Q: What is the target, and where is its site?

A: It is a GIY-YIG domain-containing protein. The site spans helical residues, including Pro28, Ala29, Trp32 and Asn36, and nearby loops.

Q: The target sequence is MRIRQPCVYILASGRNGTLYTGVTSNLPARIWQHRNDVVEGFSHRYQVHMLVWYEVHELMESAISREKAIKKWNRAWKLGLIEKTNPCWCDLYPDLIP

The starting minibinder is SEEEELEKKAEDLMDFLEVIIQVVRKKGEEYGTEEEKKLVEELAKLAEETIKNTSLSASEKIKRLREIHEKLTRIHARLQRRRRRRERRERRR

This is the structural model for those sequences.
């Protein structure tokens, strides 16, 4: 599929580290921007660059709604979400690059 | 089929590169030398020529686009270092 896909994602500064939640229509490019300090704000200020979780959606509205929900979660719920699919806290970014 | 999947990967990589090119172009206008700006445009042209080249296999397209990605990332890193140095000087004056 050539159309960009909506995604909600979580970055971490390391295992069990500082977390950042975002949404994008082009996950590989957005993570490149975070890792290369193009995106101003929290992730740049605190060096939160490692992609530890993401979720593909069919609609941008769905991804935005999910992002908003996750941002309101307490930390324990976010950690549980990450560890359910990525218990090793592996950096998922290399898997995005074709 | 395998070949169709590889061609989709090449197209996805080109879409990824198009965003990176836009970012590096903009940073280059602000902080780049004339040589760096020329190189960014040459890399952008090369990426477009690569994806459109019907004589290249999908695997070869991917290899070349990855090399372009690496070069653009290195240029961006230089531009970002220049931006940060300039901002630090401005704050200290």
């Amino acid at each position: 599929m050539r159309i960009r896909q909506p995604c909600v994602y979580i970055l971490a500064s390391g295992r069990n580290g500082t977390l950042y939640t975002g949404v994008t229509s082009n996950l590989p490019a957005r993570i490149w921007q975070h890792r290369n300090d193009v995106v101003e704000g929290f992730s740049h200020r605190y060096q939160v660059h490692m992609l530890v979780w993401y979720e593909v959606h069919e609609l941008m509205e769905s991804a935005i709604s999910r992002e908003k929900a996750i941002k309101k979660w307490n930390r324990a719920w976010k950690l549980g979400l990450i560890e359910k699919t990525n218990p090793c806290w592996c950096d998922l970014y290399p898997d995005l690059i074709p | 089929s395998e070949e169709e999947e590889l061609e989709k990967k090449a197209e996805d990589l080109m879409d990824f590169l198009e965003v990176i090119i836009q970012v590096v172009r903009k940073k280059g206008e602000e902080y780049g030398t004339e040589e760096e700006k020329k190189l960014v445009e040459e890399l952008a042209k090369l990426a477009e020529e690569t994806i459109k080249n019907t004589s290249l296999s999908a695997s070869e397209k991917i290899k070349r686009l990855r090399e372009i990605h690496e070069k653009l990332t290195r240029i961006h890193a230089r531009l970002q270092r220049r931006r940060r140095r300039r901002e630090r000087r401005e704050r200290r004056r």

What are the answers based on?

A: All structures and outcomes are computed by a predictive model, not measured. Each mutant changes the binder and is compared with the baseline, the best design so far.

Q: Up, down or flat: what do His69Leu and Gln80Asn, in helix 3, do to predicted binding?

A: Up, and both enter the baseline. Leu69 grazes target Trp32 and Ile97, where histidine grazed Trp32 and Tyr93. The shorter Asn80 loses glutamine's hydrogen bonds to the backbone of target Asn36 and Asp37, and binder Asp12 loses its salt bridge to target Arg2. These contacts don't explain the gain.

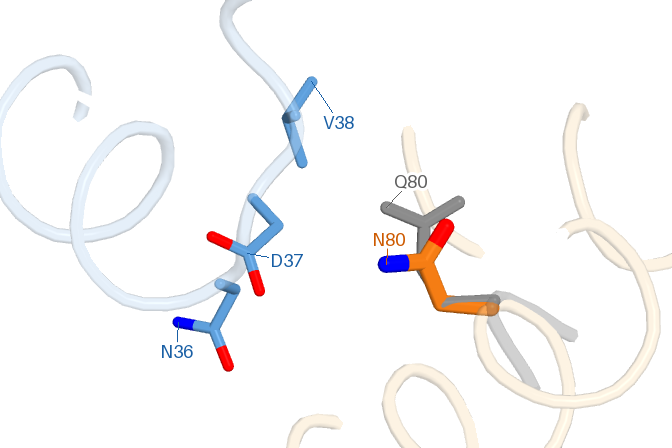
Gln80Asn near target Asn36, Asp37 and Val38, with the old side chain gray, the new orange and the target blue. These views use one predicted model apiece and draw its polar contacts as dashes; the text counts only contacts that most of the models share.

Q: Do Leu13Ile in helix 1 and Arg66Tyr in helix 3 weaken or strengthen the modelled association?

A: They weaken it. Position 13 still rests against target Pro98. Tyr66 keeps arginine's hydrogen bond to that proline's backbone and adds packing against Ile97 and Pro98, so the cause is unclear.

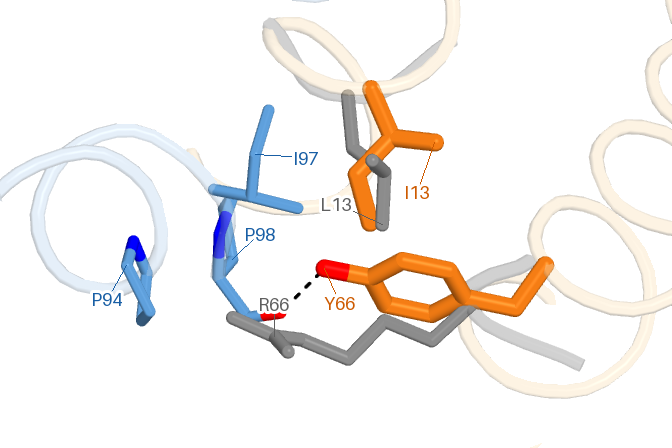
Leu13Ile and Arg66Tyr with target Pro94, Ile97 and Pro98.

Q: Tell me whether Phe16Leu with Ile20Phe, in helix 1, affects predicted binding.

A: It seems to: binding weakens greatly, and no reliable complex emerges. Phe16 ordinarily nestles among target Pro28, Ala29, Trp32 and Ile97, with Ile20 against Trp32. Leucine may underfill the first space, or phenylalanine crowd the second.

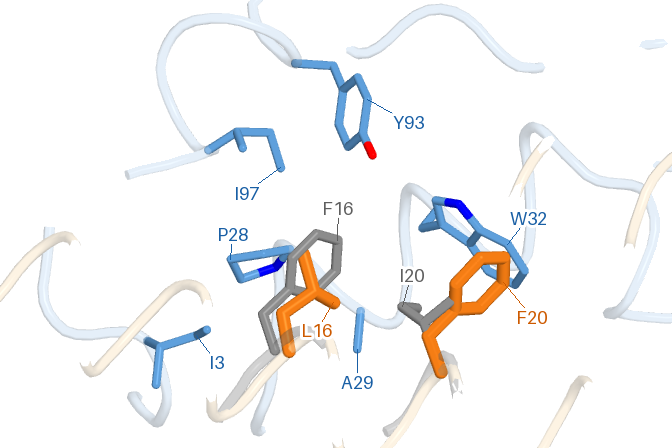
Phe16Leu and Ile20Phe laid onto the baseline's pose, near target Pro28, Ala29, Trp32 and Ile97.

Q: Would the binder be expected to bind better or worse after Phe16Tyr and, in helix 3, His76Leu?

A: Much worse, with its placement uncertain. Tyrosine brings a hydroxyl to Phe16's largely nonpolar surroundings, and leucine replaces a ring lying against target Trp32 and Asn36. Either could be responsible.

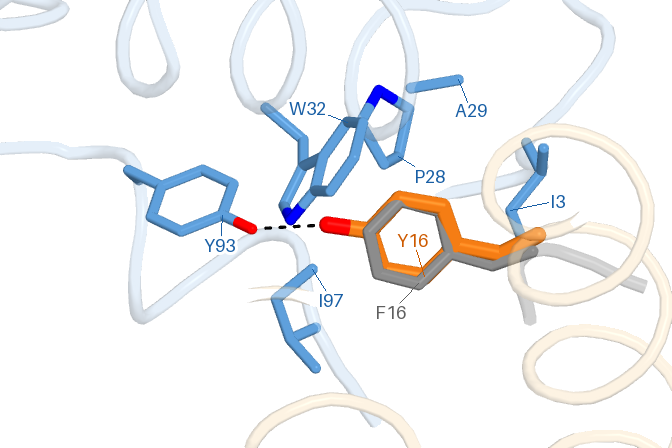
Phe16Tyr with target Pro28, Ala29, Trp32 and Ile97.

Q: Does predicted binding go up, down or stay flat with Ile20Val and Val24Ile in helix 1?

A: Down. Position 20 still meets target Trp32, and Ile24 presses against that ring where valine only brushed it. Closer contact need not mean a better fit.

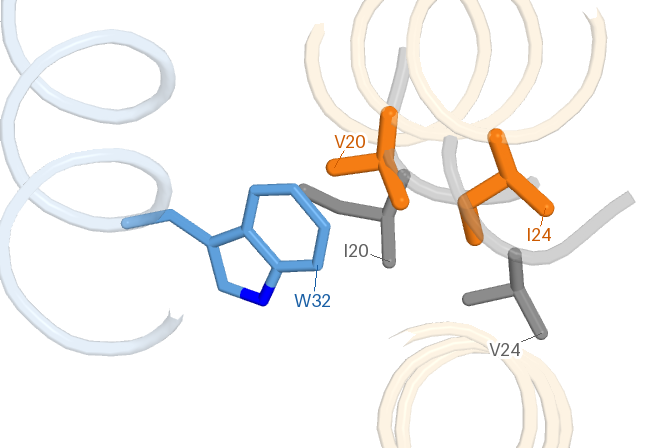
Ile20Val and Val24Ile beside target Trp32.

Q: Do Asp12Leu in helix 1 and His76Thr strengthen or weaken the computed association?

A: They do neither, so the baseline stays. Leu12 draws back from target Pro98, and Thr76 keeps Trp32 but loses Asn36. Possibly in compensation, binder Ile20 gains contact with target Ala29, Leu69 with Trp32, and Asn80 with the Asn36 backbone.

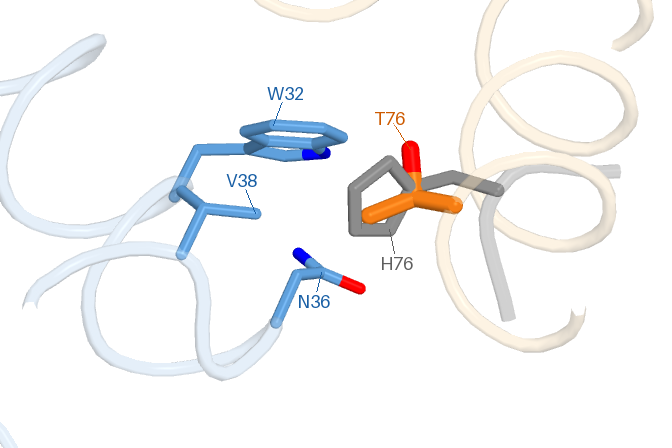
His76Thr with target Trp32, Asn36 and Val38.

Q: Tell me whether Ile20Val alone affects modelled binding.

A: It seems to: binding improves, and Val20 joins the baseline. Both residues lie against target Trp32, but valine, one carbon smaller, may fit more comfortably. This suggests Val24Ile was the liability in the earlier pair.

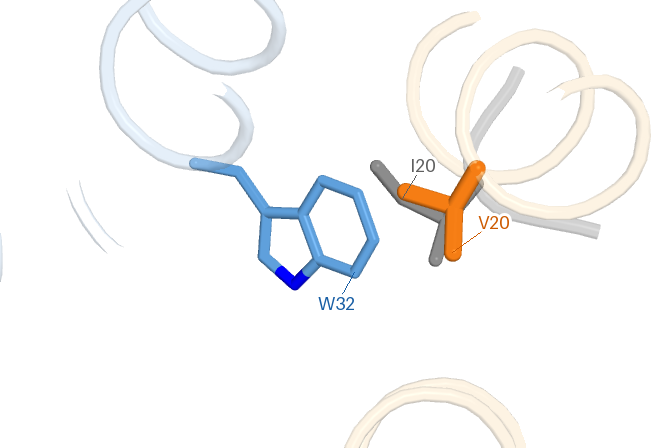
Ile20Val beside target Trp32.

Q: Is predicted binding better or worse after Leu13Trp and Val23Gly in helix 1?

A: Far worse, without a dependable binding arrangement. A bulky ring replaces the leucine against target Pro98, while glycine removes the side chain touching Trp32 and Val38. This mutant cannot separate the effects.

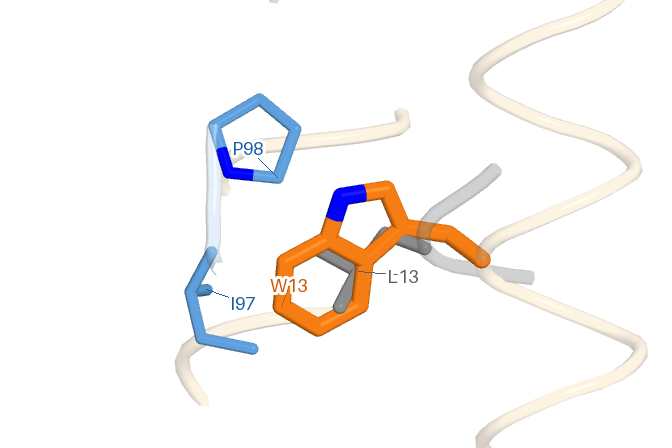
Leu13Trp near target Ile97 and Pro98.

Q: And Val23Gly alone: is the prediction up, down or flat?

A: Sharply down, again with no trustworthy complex, so this substitution suffices for a large loss. Glycine probably leaves a gap beside target Trp32 and Val38, and its flexibility may loosen the helix.

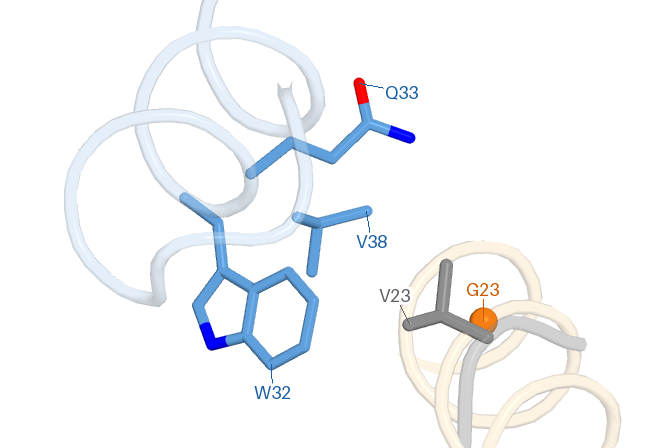
Val23Gly with target Trp32, Gln33 and Val38.

Q: Do Arg66Phe and Thr73Trp, in helix 3, weaken or strengthen the predicted association?

A: They weaken it severely, leaving the binder's position unresolved. Arg66 hydrogen-bonds to the target's Pro98 backbone and Thr73 to its Trp32. Phenylalanine cannot make such a bond, and tryptophan may be too large for threonine's space.

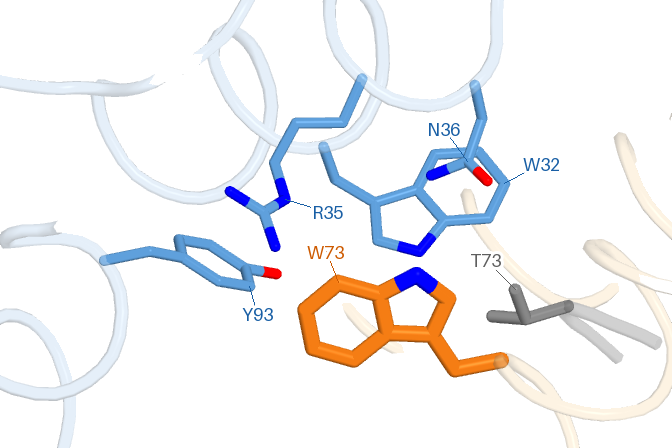
Thr73Trp with target Trp32, Arg35, Asn36 and Tyr93.

Q: Tell me whether Lys9Phe, in helix 1, changes expected binding.

A: It seems to: binding weakens. Lysine touches target Pro98, while phenylalanine spreads across Leu96, Ile97 and Pro98. Binder Leu13 loses its own contact with Pro98, so the ring may be displacing a useful neighbor.

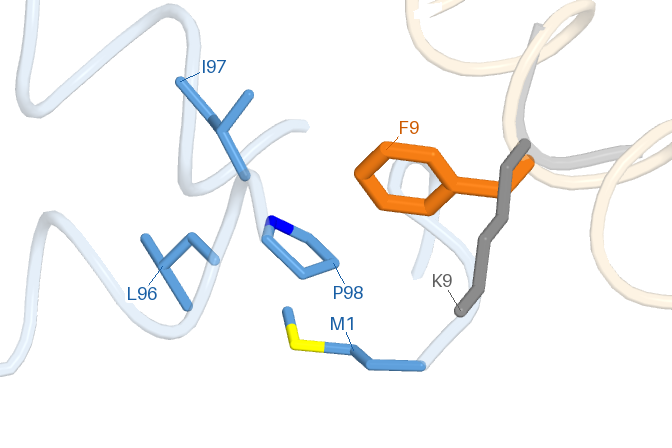
Lys9Phe with target Leu96, Ile97 and Pro98.

Q: Would the modelled binder do better or worse after Val20Ser?

A: Much worse, and it finds no convincing placement. Serine is smaller and polar, so it probably cannot cover target Trp32 as valine or isoleucine does.

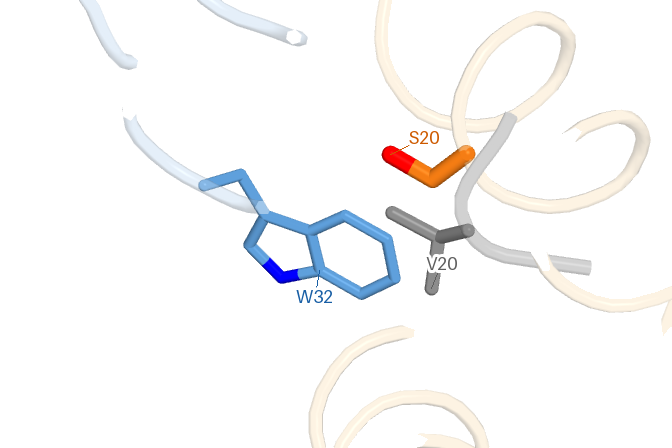
Val20Ser beside target Trp32.

Q: Up, down or flat for predicted binding with Asp12Phe and Asn80Arg?

A: Down. Asp12 only skims target Arg2, whereas Phe12 reaches Ile3, Pro28 and Pro98. Arg80 turns slight contact with target Asn36 and Asp37 into a backbone hydrogen bond and a salt bridge, respectively. These additions leave the decline unexplained.

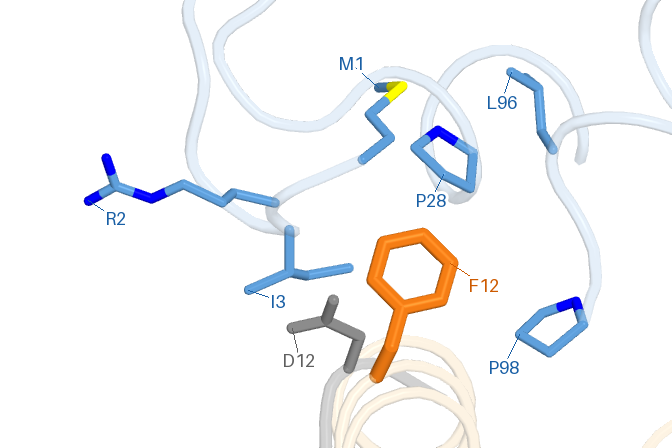
Asp12Phe with target Arg2, Ile3, Pro28 and Pro98.

Q: Do Lys9Val and His76Met weaken or strengthen the modelled association?

A: They strengthen it greatly, and both are carried forward. Val9 keeps target Pro98, and Met76 keeps Trp32 and Asn36. Elsewhere, binder Asp15 gains a salt bridge to target Arg4, Val24 settles against Trp32, and Asn80 hydrogen-bonds to the Asn36 backbone. Compact valine and flexible methionine may seat the helices better, though neither can be credited alone.

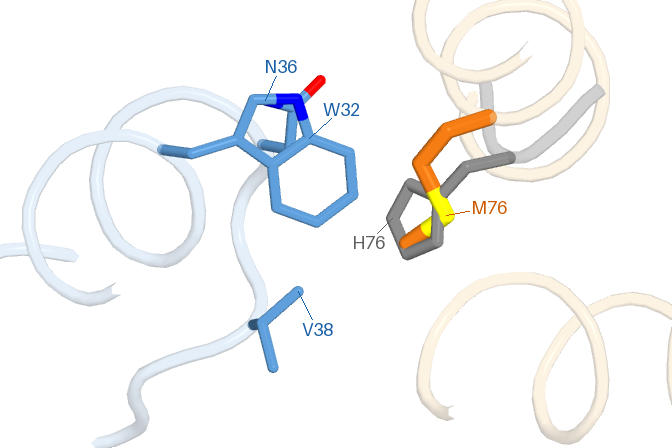
His76Met with target Trp32, Asn36 and Val38.

Q: Tell me whether Glu2Ile with Glu30Lys, in helix 1, affects predicted binding.

A: It doesn't appear to, and neither is kept. These positions make no lasting contact with the target before or after.

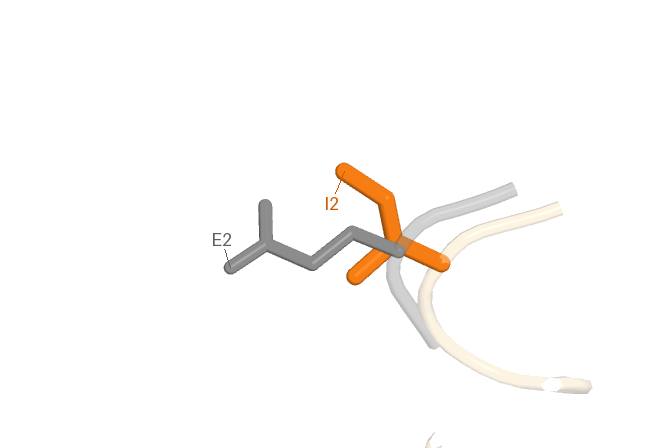
Glu2Ile, with no target residue near enough to draw.

Q: Should binding be better or worse after Leu13Trp and Val19Gly, in helix 1?

A: Worse, by prediction. Position 13 shifts from target Pro98 to Ile97, and Gly19 gives up most of valine's contact with Ala29. Binder Glu18 replaces Asp15 opposite target Arg4. Binder Val23 and Leu69 gain contacts, but Ile62 loses target Pro98 and Met76 loses Asn36, suggesting a less favorable seating.

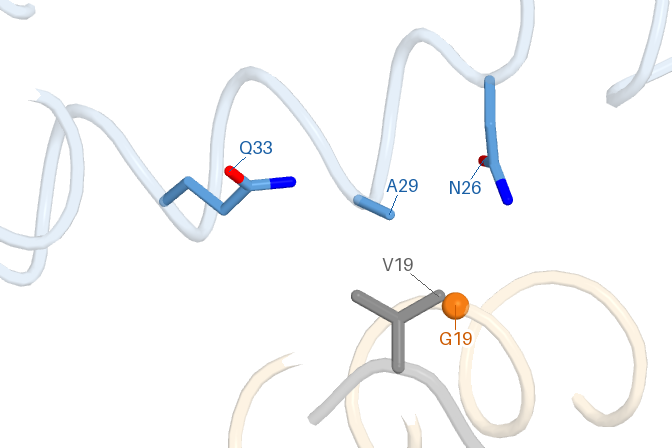
Val19Gly with target Asn26, Ala29 and Gln33.

Q: Is computed binding up, down or flat with Lys8Tyr, in helix 1, and Arg66Val?

A: Flat, so the baseline stands. Tyr8 loses lysine's glancing contact with target Arg2. Val66 retains packing against Ile97 but loses the hydrogen bond to Pro98, which therefore looks dispensable here.

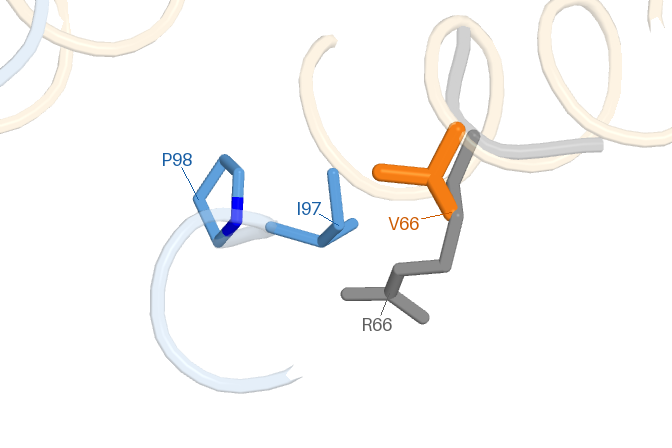
Arg66Val with target Ile97 and Pro98.

Q: Do Asp15Glu, in helix 1, and Glu30Lys strengthen or weaken the predicted association?

A: Neither, and they are not adopted. The longer glutamate preserves the negative charge and the salt bridge to target Arg4, while position 30 still makes no steady contact.

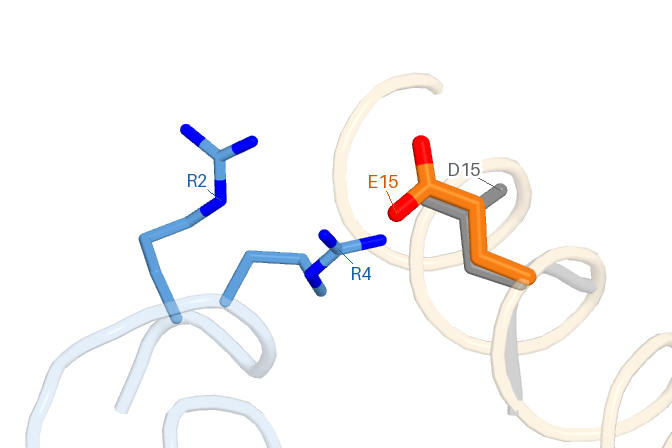
Asp15Glu with target Arg2 and Arg4.

Q: Tell me whether Leu13Trp alone affects expected binding.

A: It seems to: binding weakens. Tryptophan again trades target Pro98 for Ile97. Binder Arg66 gains packing against Pro98 and Lys8 against Arg2, but Val9 and Ile62 both lose Pro98. The large ring probably disrupts the cluster around that proline.

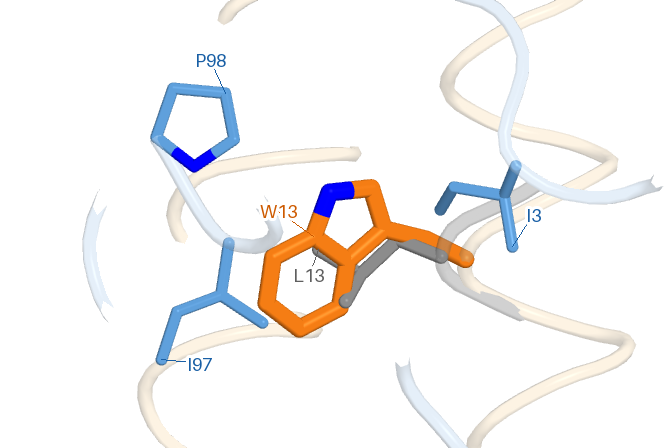
Leu13Trp with target Ile3, Ile97 and Pro98.

Q: Which design comes out best?

A: The one carrying Lys9Val, Ile20Val, His69Leu, His76Met and Gln80Asn, with a confidently modelled interface and far better predicted binding than the start.

Its sequence is SEEEELEKVAEDLMDFLEVVIQVVRKKGEEYGTEEEKKLVEELAKLAEETIKNTSLSASEKIKRLREILEKLTRIMARLNRRRRRRERRERRR

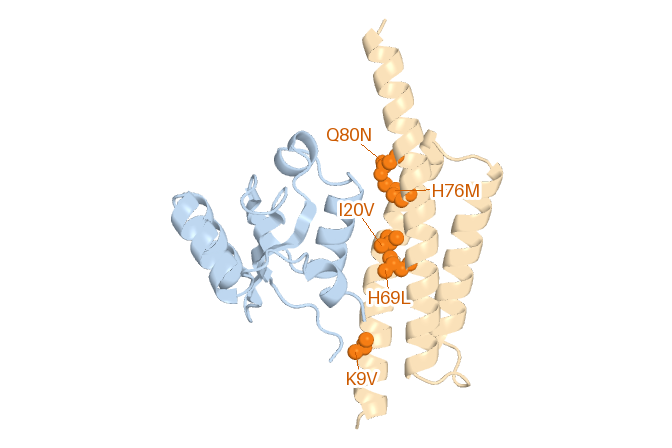
The final complex, with the target pale blue, the binder pale orange and the changed side chains as orange spheres.

Q: What does this target want from a binder?

A: The predictions favor closely fitted nonpolar side chains around target Trp32: phenylalanine at binder position 16, valines at 20, 23 and 24, and methionine at 76. Around target Ile97 and Pro98, they favor moderately sized residues, namely Val9, Leu13, Ile62 and Leu69. Phe16 and Met76 are supported only by paired substitutions, as are Val9 and Leu69.

Polar contacts complete the modelled interface: binder Thr73 with target Trp32, Asn80 with the Asn36 backbone, an acidic residue at 15 with Arg4, and Arg83 and Arg84 with Asp37.

The predictions argue against glycine at 23, serine at 20, phenylalanine at 9, tryptophan at 13 and probably isoleucine at 24. Above all, they disfavor adding bulk that gains contacts while pushing neighboring side chains off the target.